Changes to an antibody Fv against a glutaredoxin-like protein

The target was a glutaredoxin-like protein from Leuciscidae: MLLSSVFRRLCTSTQRPVLLLFTKDPCPLCDEAKAALEPYTHRVQLQEVDITLPENRVWFDRYRYHIPVFHLNGQFLMMHRVNATLLEKRLDEATTTGQ

The starting Fv, numbered sequentially along each chain, was: VH: EVQLVQSGAEVKKPGASVKVSCKASGYTFTDYFIYWVRQAPGQGLEWIGEISPEFGTTNFNEKFKSRATLTVDTSTSTAYLELSSLRSEDTAVYYCARLSTEDYWGQGTLVTVSS VL: DIQMTQSPSSLSASVGDRVTITCKASQNVNNYLAWFQQKPGKAPKGLIYSASRLESGVPSRFSGSGSGTDFTLTISSLQPEDFATYYCQQSTFYGSTFGQGTKVEIK

In silico complex, binder last:
Amino acid sequence: MLLSSVFRRLCTSTQRPVLLLFTKDPCPLCDEAKAALEPYTHRVQLQEVDITLPENRVWFDRYRYHIPVFHLNGQFLMMHRVNATLLEKRLDEATTTGQ
Amino acid sequence: EVQLVQSGAEVKKPGASVKVSCKASGYTFTDYFIYWVRQAPGQGLEWIGEISPEFGTTNFNEKFKSRATLTVDTSTSTAYLELSSLRSEDTAVYYCARLSTEDYWGQGTLVTVSS
Amino acid sequence: DIQMTQSPSSLSASVGDRVTITCKASQNVNNYLAWFQQKPGKAPKGLIYSASRLESGVPSRFSGSGSGTDFTLTISSLQPEDFATYYCQQSTFYGSTFGQGTKVEIK
């Protein structure tokens, strides 16, 4: 029982997937998206990428008409609004494979 | 090396349509917008519109919105501008471009509209 | 649409001169301002992006400054290859527009 708890924590703690949110300020859709992500805060490492910062100019050029944009573990997932069905499926896949 | 190679010069009559191609190479085509810009003889640069090859999303200069169509074929890494209902004032060199932190331009396509 | 107005429309200068070209936007474009050089019969060439950042391979005599609505391209010491037409471009969330151009000619 204790060994099972430790093993489970080791398997999940190093593999909580990174969810990138490409955003700007102000962005009402981004605010709505963050609110929709609240149930998932324990399943992802949410990282925001402000596309208006100078270091992110390539992302501004690519995504300025589509924000919010989401990447899961470095790959495009969805845009505009959170698709809970797709997110749940992809998170389940990442947990099962350790990705 | 990034290259944008455009189709050859066109001569059209008023009222016709023209379709200019722009084949991209040397980079991931879907990562960058393609811009379309024209230049009438002796005139400045005029933005026509832009397209995301990744999503097919377009944005247009209002002047052209009713007559211009932008498309892409991601399997051939090629962008297209179609301009309809041509008039003599549409005579120009038409450019495609990839504009970001590094800028790449096609060689230009002369479209001449004359009776 | 955002209007971009360049000044002057043309200028005459000598090799070694400091040249300043301005670009004014009809509304705030933050730092989403680029500068291009074009020689007769050639496609434009990018010089500056994000108002002040030099593109790769552009000589350091070119510099850009400004933000919001007022922008400047400066050539610190004009060279023979710099006689050309210069354009500013804004590229914001609402589309793109070019200035009308500034022709730099030999005095």
């Amino acid at each position: 029982m204790l060994l099972s708890s430790v093993f489970r924590r080791l398997c999940t703690s190093t593999q909580r997937p990174v969810l990138l949110l490409f955003t700007k300020d102000p962005c009402p859709l981004c605010d709505e998206a963050k609110a929709a992500l609240e149930p998932y805060t324990h399943r992802v490492q949410l990282q925001e990428v402000d596309i208006t910062l100078p270091e992110n100019r390539v992302w501004f050029d690519r995504y300025r008409y589509h924000i919010p944009v989401f990447h899961l573990n470095g790959q495009f997932l969805m845009m505009h609004r959170v698709n809970a069905t797709l997110l749940e499926k992809r998170l389940d896949e990442a947990t099962t494979t350790g990705q | 090396e990034v290259q944008l190679v455009q189709s050859g010069a066109e001569v059209k009559k008023p009222g016709a349509s023209v379709k200019v191609s722009c084949k991209a190479s040397g980079y991931t085509f879907t990562d960058y917008f393609i811009y379309w810009v024209r230049q009438a003889p002796g005139q400045g640069l005029e933005w026509i519109g832009e397209i995301s090859p990744e999503f097919g999303t377009t944005n247009f200069n209002e002047k052209f919105k009713s007559r211009a169509t932008l498309t892409v074929d991601t399997s051939t890494s090629t962008a297209y501008l179609e301009l309809s209902s041509l008039r003599s004032e549409d005579t120009a060199v038409y450019y495609c471009a990839r504009l970001s932190t590094e800028d790449y331009w096609g060689q230009g396509t002369l479209v001449t509209v004359s009776s | 649409d955002i209007q971009m107005t360049q000044s002057p429309s043309s200028l005459s200068a000598s090799v070694g001169d400091r040249v300043t070209i301005t670009c004014k936007a009809s509304q705030n474009v933050n730092n989403y301002l680029a500068w291009f050089q074009q020689k007769p019969g050639k496609a434009p060439k990018g010089l500056i992006y994000s108002a002040s950042r030099l593109e790769s391979g552009v000589p350091s005599r070119f510099s850009g400054s400004g933000s919001g609505t007022d922008f400047t391209l400066t050539i610190s010491s004009l060279q023979p290859e710099d006689f050309a037409t210069y354009y500013c471009q804004q590229s914001t969330f609402y589309g793109s527009t070019f200035g009308q151009g500034t022709k730099v000619e030999i005095k």

Every structure and outcome here reflects a computed view of the interface, not a laboratory measurement.

The first variant was VH Phe55→Val, and its predicted binding was far weaker than that of the starting baseline. The phenylalanine, in CDR-H2, had rested against Tyr63, His66, Phe76 and Met79 of the target. With valine the complex could not be modelled reliably. A short, branched side chain probably could not cover this largely aromatic patch.

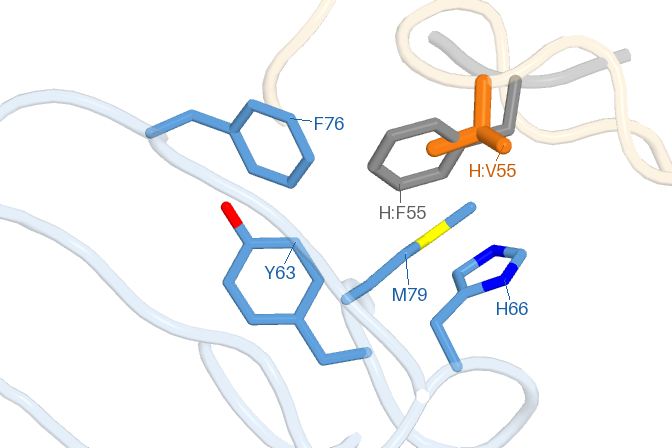
VH Phe55→Val beside target Tyr63, His66, Phe76 and Met79, with the old side chain gray, the new one orange and target residues blue. Dashes in these pictures mark polar contacts in a single prediction; the description keeps to bonds found in a majority of the models.

Once VH Phe33→Tyr was introduced, the target was predicted to be held more tightly. This CDR-H1 ring had lain against target Arg62, Tyr65 and His66. Tyrosine kept the packing with Tyr65 and hydrogen-bonded to His66, which lost its bond to VH Thr57. The site seemed to suit a ring with a polar tip, and this variant became the baseline.

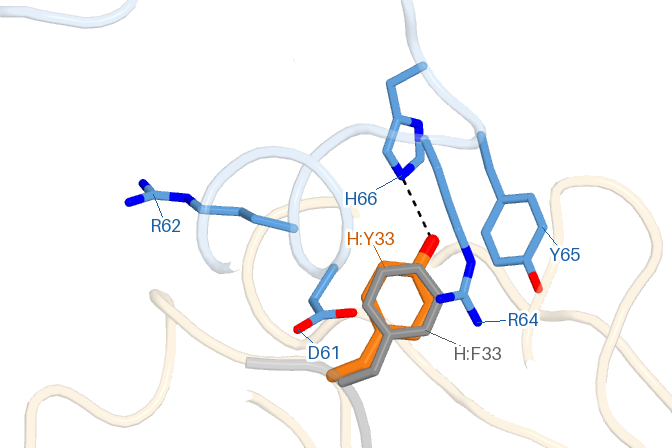
VH Phe33→Tyr with target Asp61, Arg62, Arg64, Tyr65 and His66.

The expected effect of VH Leu99→His was much weaker binding. The CDR-H3 leucine had only grazed target Asp61, and the variant had no dependable placement, so the contacts did not explain the loss. Perhaps the leucine supported the loop in a way that polar histidine could not.

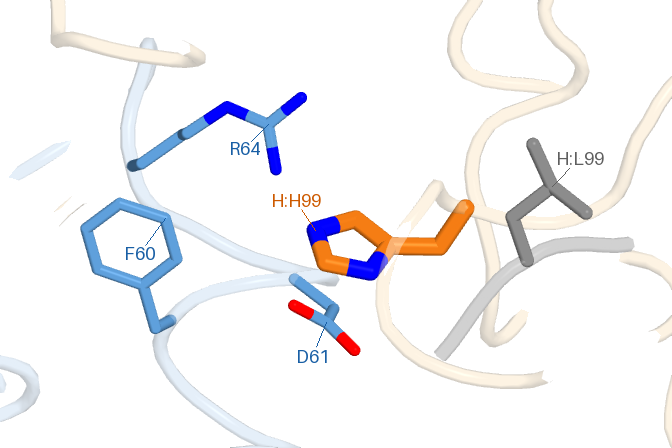
VH Leu99→His near target Phe60, Asp61 and Arg64.

With VH Asp31→Glu + VL Ser50→Phe + VL Gly95→Asp in place, the Fv was predicted to underperform the baseline. VH Glu31 still touched target Arg62 but lacked the salt bridge. In CDR-L2, VL Phe50 traded a hydrogen bond to target Arg57 for packing against Pro54 and Phe60, while that arginine found VL Glu55 and the backbone of VH Ser100. VL Asp95, like the glycine, made only glancing contact. The lost polar interactions may have outweighed the gains, though no single change could be blamed.

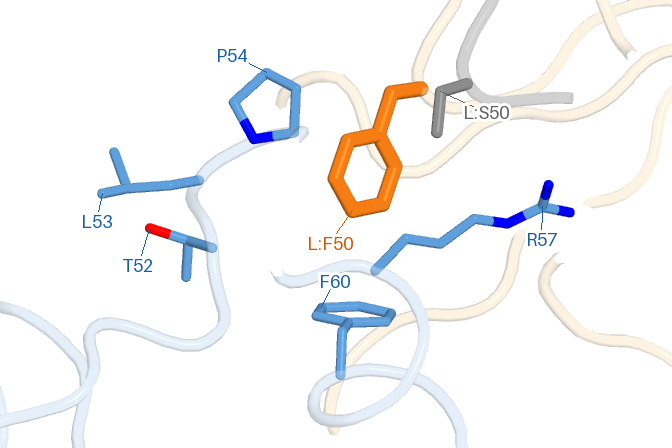
VL Ser50→Phe with target Pro54, Arg57 and Phe60.

When VH Tyr33→Thr + VH Thr101→Val + VL Ser91→Asp went in, the baseline was roughly matched in predicted binding. VH Thr33 gave up target Tyr65 and His66 for a hydrogen bond to the Asp61 backbone, and VH Thr57 regained its bond to His66. In CDR-H3, VH Val101 extended the packing from target Arg57 to Val58 as well. In CDR-L3, VL Asp91 made a salt bridge and a backbone hydrogen bond with target Arg64, but sat near the like charge of Asp61, and VL Thr92 lost its bond to Arg64. Gains and losses apparently cancelled, and the baseline stayed.

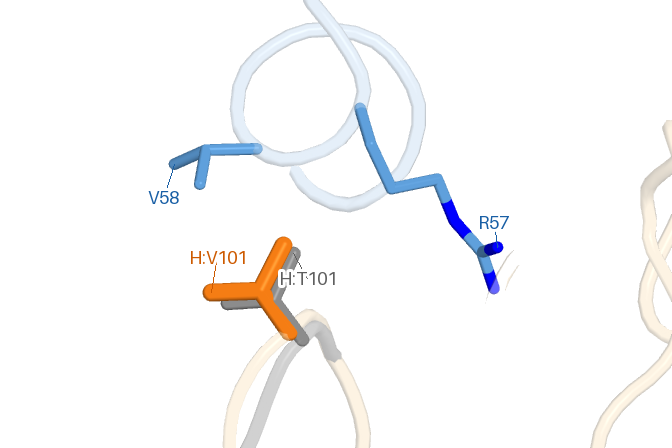
VH Thr101→Val with target Arg57 and Val58.

Carrying VH Ser52→Phe, the modelled complex appeared far less stable than the baseline. The small CDR-H2 serine had just brushed target His66. Phenylalanine leaned on target Arg62, which gained a hydrogen bond to the VH Asp31 backbone but lost its salt bridge with VH Glu54. The bulky ring plausibly disrupted a useful charge pair.

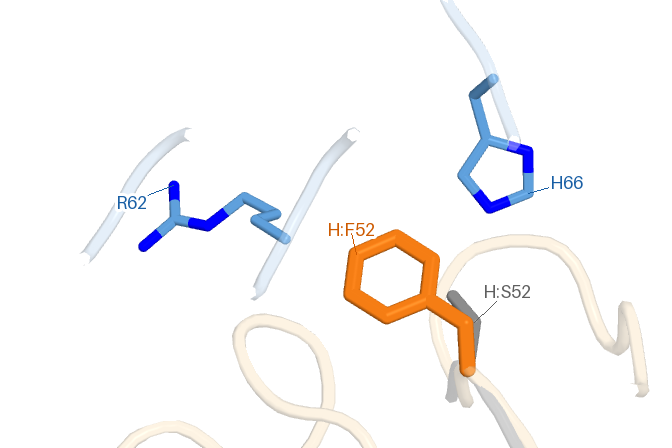
VH Ser52→Phe with target Arg62 and His66.

For VH Asp31→Glu + VL Val29→Ile + VL Arg53→Ser, the prediction was greatly weakened binding relative to the baseline. VH Asp31 had formed a salt bridge with target Arg62, whereas VL Val29 had no consistent contact and VL Arg53 only skimmed target Pro54. No trustworthy arrangement emerged for the variant, so the cause remained unresolved.

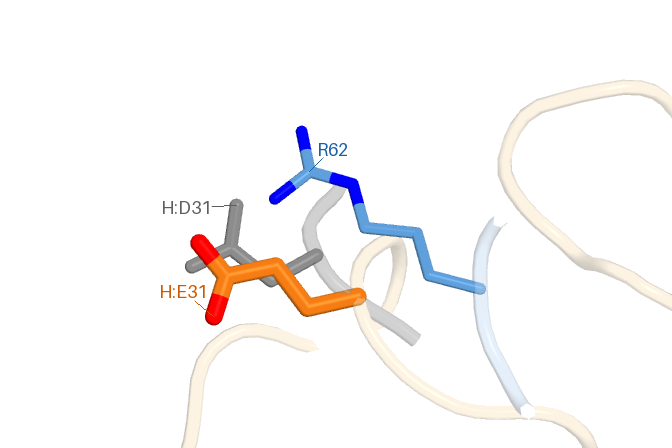
VH Asp31→Glu beside target Arg62.

With VL Tyr32→Phe, the target was expected to be held about as tightly as by the baseline. The CDR-L1 ring stayed against target Phe60, and both it and VL Phe93 picked up target Thr52. The hydroxyl looked dispensable, but the extra packing brought no evident benefit, and the change was not kept.

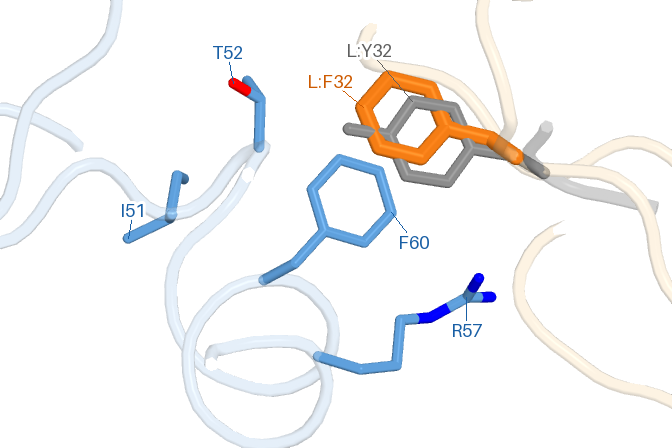
VL Tyr32→Phe with target Ile51, Thr52, Arg57 and Phe60.

The computed effect of VH Tyr35→Phe + VH Phe55→Pro + VL Tyr49→Phe was that binding became far weaker. The changes removed the VH Tyr35 hydroxyl that bonded to target Arg64, took the VH Phe55 ring off its aromatic patch, and altered a VL framework residue lying against target Arg57. The variant's position on the target was uncertain. Losing the ring was a likely contributor, given the valine result, and proline may also have distorted the loop.

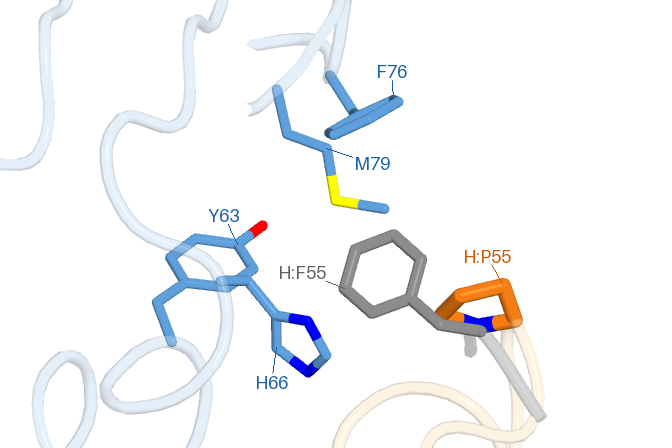
VH Phe55→Pro, with the variant laid onto the earlier design's pose, beside target Tyr63, His66, Phe76 and Met79.

With VH Tyr33→Phe + VL Arg53→Tyr + VL Thr92→Gly in place, the Fv fell far short of the baseline in predicted binding. It also shifted on the target. VH Phe33 now met target His66, Phe76 and Met79, VL Tyr53 reached Asn73, and VL Gly92 lacked the backbone bond to Arg64. Packing of VH Glu50 with target Tyr65 and of VH Ser100 with Asp61 disappeared. The new contacts seemed a poor exchange for the original seating.

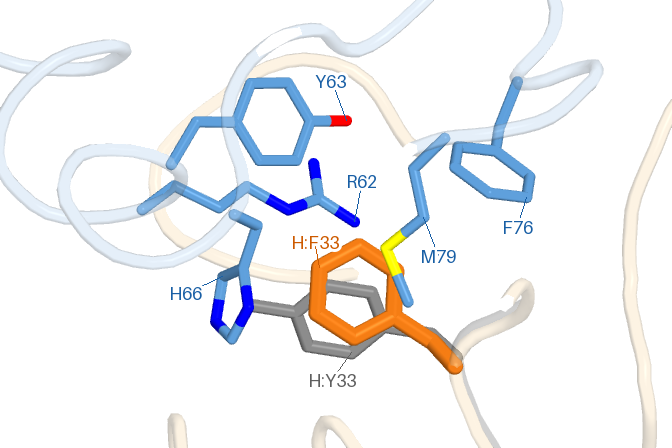
VH Tyr33→Phe, with the old binder laid onto the new pose, near target Arg62, Tyr63, His66, Phe76 and Met79.

When VH Asp31→Phe + VH Tyr32→Trp + VL Thr92→Ser went in, the baseline was outperformed in predicted binding. In CDR-H1, VH Phe31 gave up the salt bridge but still lay against target Arg62, and VH Trp32 settled on target Val58, which tyrosine had scarcely reached. VL Ser92 kept its backbone bond to target Arg64, and that arginine gained hydrogen bonds with VL Ser96 and the VL Ser91 backbone. VL Tyr32 also picked up target Arg57. Broader aromatic packing and a closer fit of CDR-L3 could both have helped, but their shares were not separable. All three changes entered the baseline.

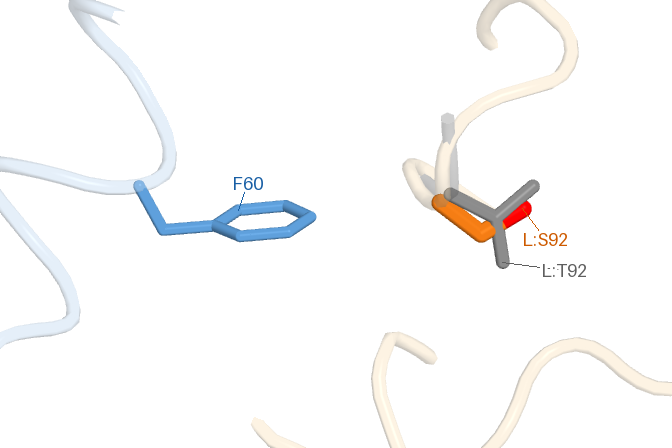
VL Thr92→Ser near target Phe60.

Carrying VH Glu50→Trp, the modelled complex looked much less stable than this new baseline. The CDR-H2 glutamate had formed a salt bridge with target Arg64 and a hydrogen bond with Tyr65. Tryptophan retained only the packing against Tyr65, and VL Ser96 lost its bond to Arg64, although VH Thr57 regained its own to target His66. Depriving the arginine of its countercharge was probably costly, and the added bulk may have contributed.

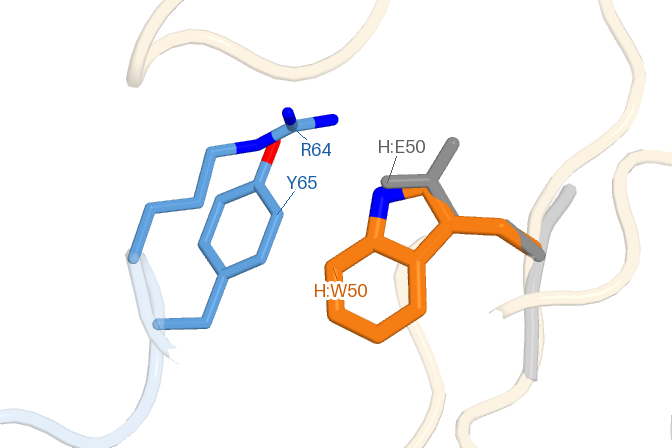
VH Glu50→Trp with target Arg64 and Tyr65.

For VH Asn59→Gln, predicted binding was essentially unchanged from the baseline. The CDR-H2 asparagine had hydrogen-bonded to target Tyr65, and the longer glutamine packed against that residue instead. Either contact seemed adequate, and the asparagine stayed.

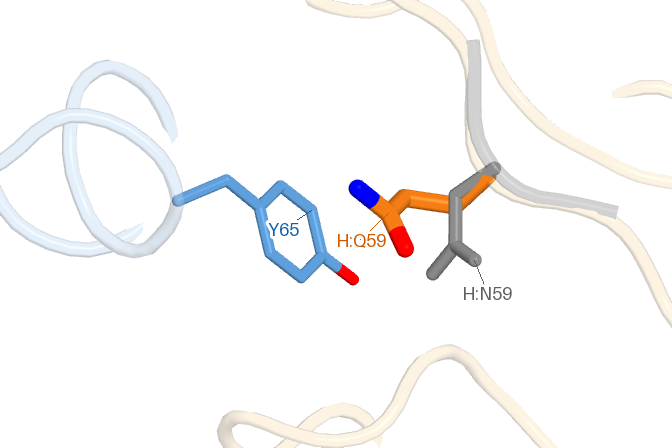
VH Asn59→Gln beside target Tyr65.

Once VH Phe31→Glu + VH Trp32→Tyr + VL Ser92→Asp were introduced, the target was predicted to be held more weakly. VH Glu31 restored a salt bridge to target Arg62, but VH Tyr32 hardly reached Val58. VL Asp92 kept the backbone bond to target Arg64, while those from VL Ser91 and VL Ser96 were lost. VL Tyr49 replaced VL Tyr32 against target Arg57, and VL Arg53 met Pro54. The recovered charge pair apparently could not offset the losses around Val58 and Arg64.

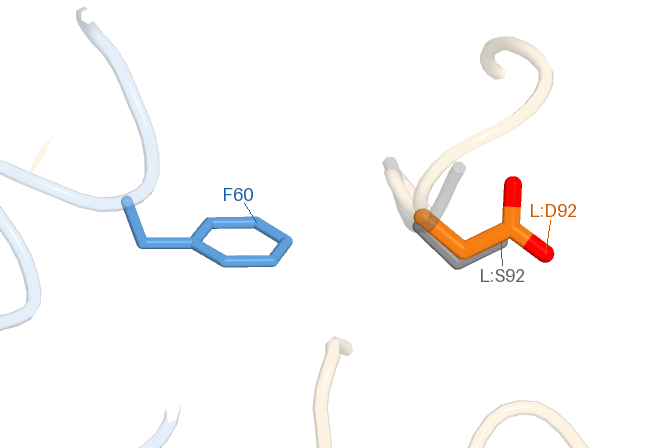
VL Ser92→Asp near target Phe60.

The expected effect of VH Tyr33→Leu + VH Ser100→Asp + VL Arg53→Ser was a large drop in binding. No reliable complex was obtained, so only the old contacts offered clues. Leucine could not reproduce the tyrosine's hydrogen bond to target His66, and aspartate put a negative charge where serine had bonded to target Asp61. Either could have hurt, whereas VL Arg53 had been marginal at the interface.

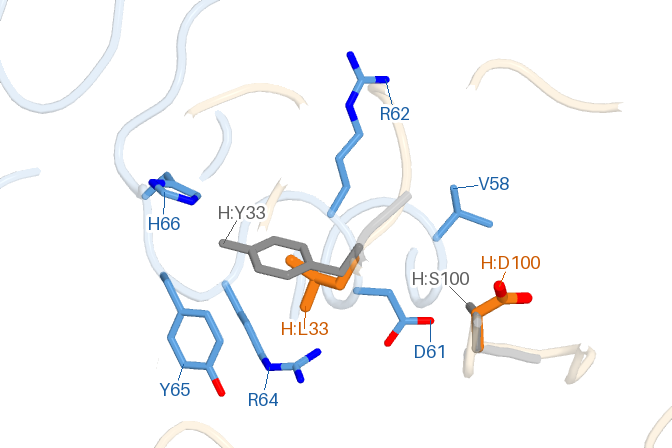
VH Tyr33→Leu + VH Ser100→Asp with target Asp61, Arg62, Arg64, Tyr65 and His66.

With VH Asn59→Ile in place, the Fv was predicted to bind about as well as the baseline. Isoleucine replaced the hydrogen bond to target Tyr65 with packing, as glutamine had. The bonds from VL Ser91 and VL Ser96 to target Arg64 also vanished without a clear penalty, which cautioned against crediting them with the earlier gain. The change was not kept.

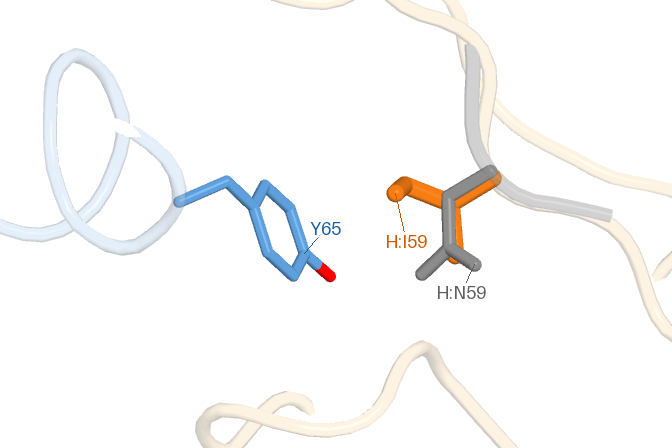
VH Asn59→Ile beside target Tyr65.

The best design overall carried VH Asp31→Phe + VH Tyr32→Trp + VH Phe33→Tyr + VL Thr92→Ser. Its interface was modelled with confidence, and it was predicted to bind far better than the starting Fv.

Its sequence was: VH: EVQLVQSGAEVKKPGASVKVSCKASGYTFTFWYIYWVRQAPGQGLEWIGEISPEFGTTNFNEKFKSRATLTVDTSTSTAYLELSSLRSEDTAVYYCARLSTEDYWGQGTLVTVSS VL: DIQMTQSPSSLSASVGDRVTITCKASQNVNNYLAWFQQKPGKAPKGLIYSASRLESGVPSRFSGSGSGTDFTLTISSLQPEDFATYYCQQSSFYGSTFGQGTKVEIK

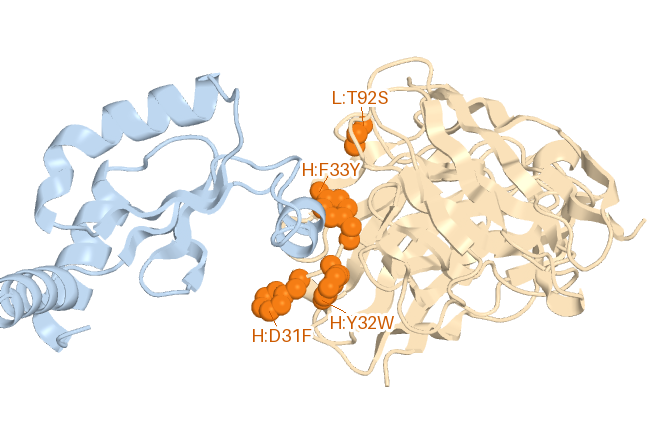
The whole final complex, with the target pale blue, the binder pale orange and the side chains that differ from the start as orange spheres.

Taken together, the predictions favored aromatic packing around a polar site for target Arg64. The clearest preferences were for phenylalanine at VH 55, covering target Tyr63, His66, Phe76 and Met79, for glutamate at VH 50, pairing with Arg64 and Tyr65, and for tyrosine over phenylalanine at VH 33, bonding to His66. Large aromatics at VH 31 and VH 32, against target Arg62 and Val58, were favored as a set with serine at VL 92, and a salt bridge from VH 31 was not required. VH 59 tolerated either an amide or a hydrophobic side chain, and VL 32 accepted a ring with or without its hydroxyl.

The predictions argued against shrinking VH 55, putting bulky rings at VH 50 or VH 52, and replacing VH Leu99 with histidine. An acid at VH 100, facing target Asp61, also looked unpromising, though it was tried only in combination. Even residues that hardly touched the target, such as VH Ser52 and VH Leu99, could be costly to change.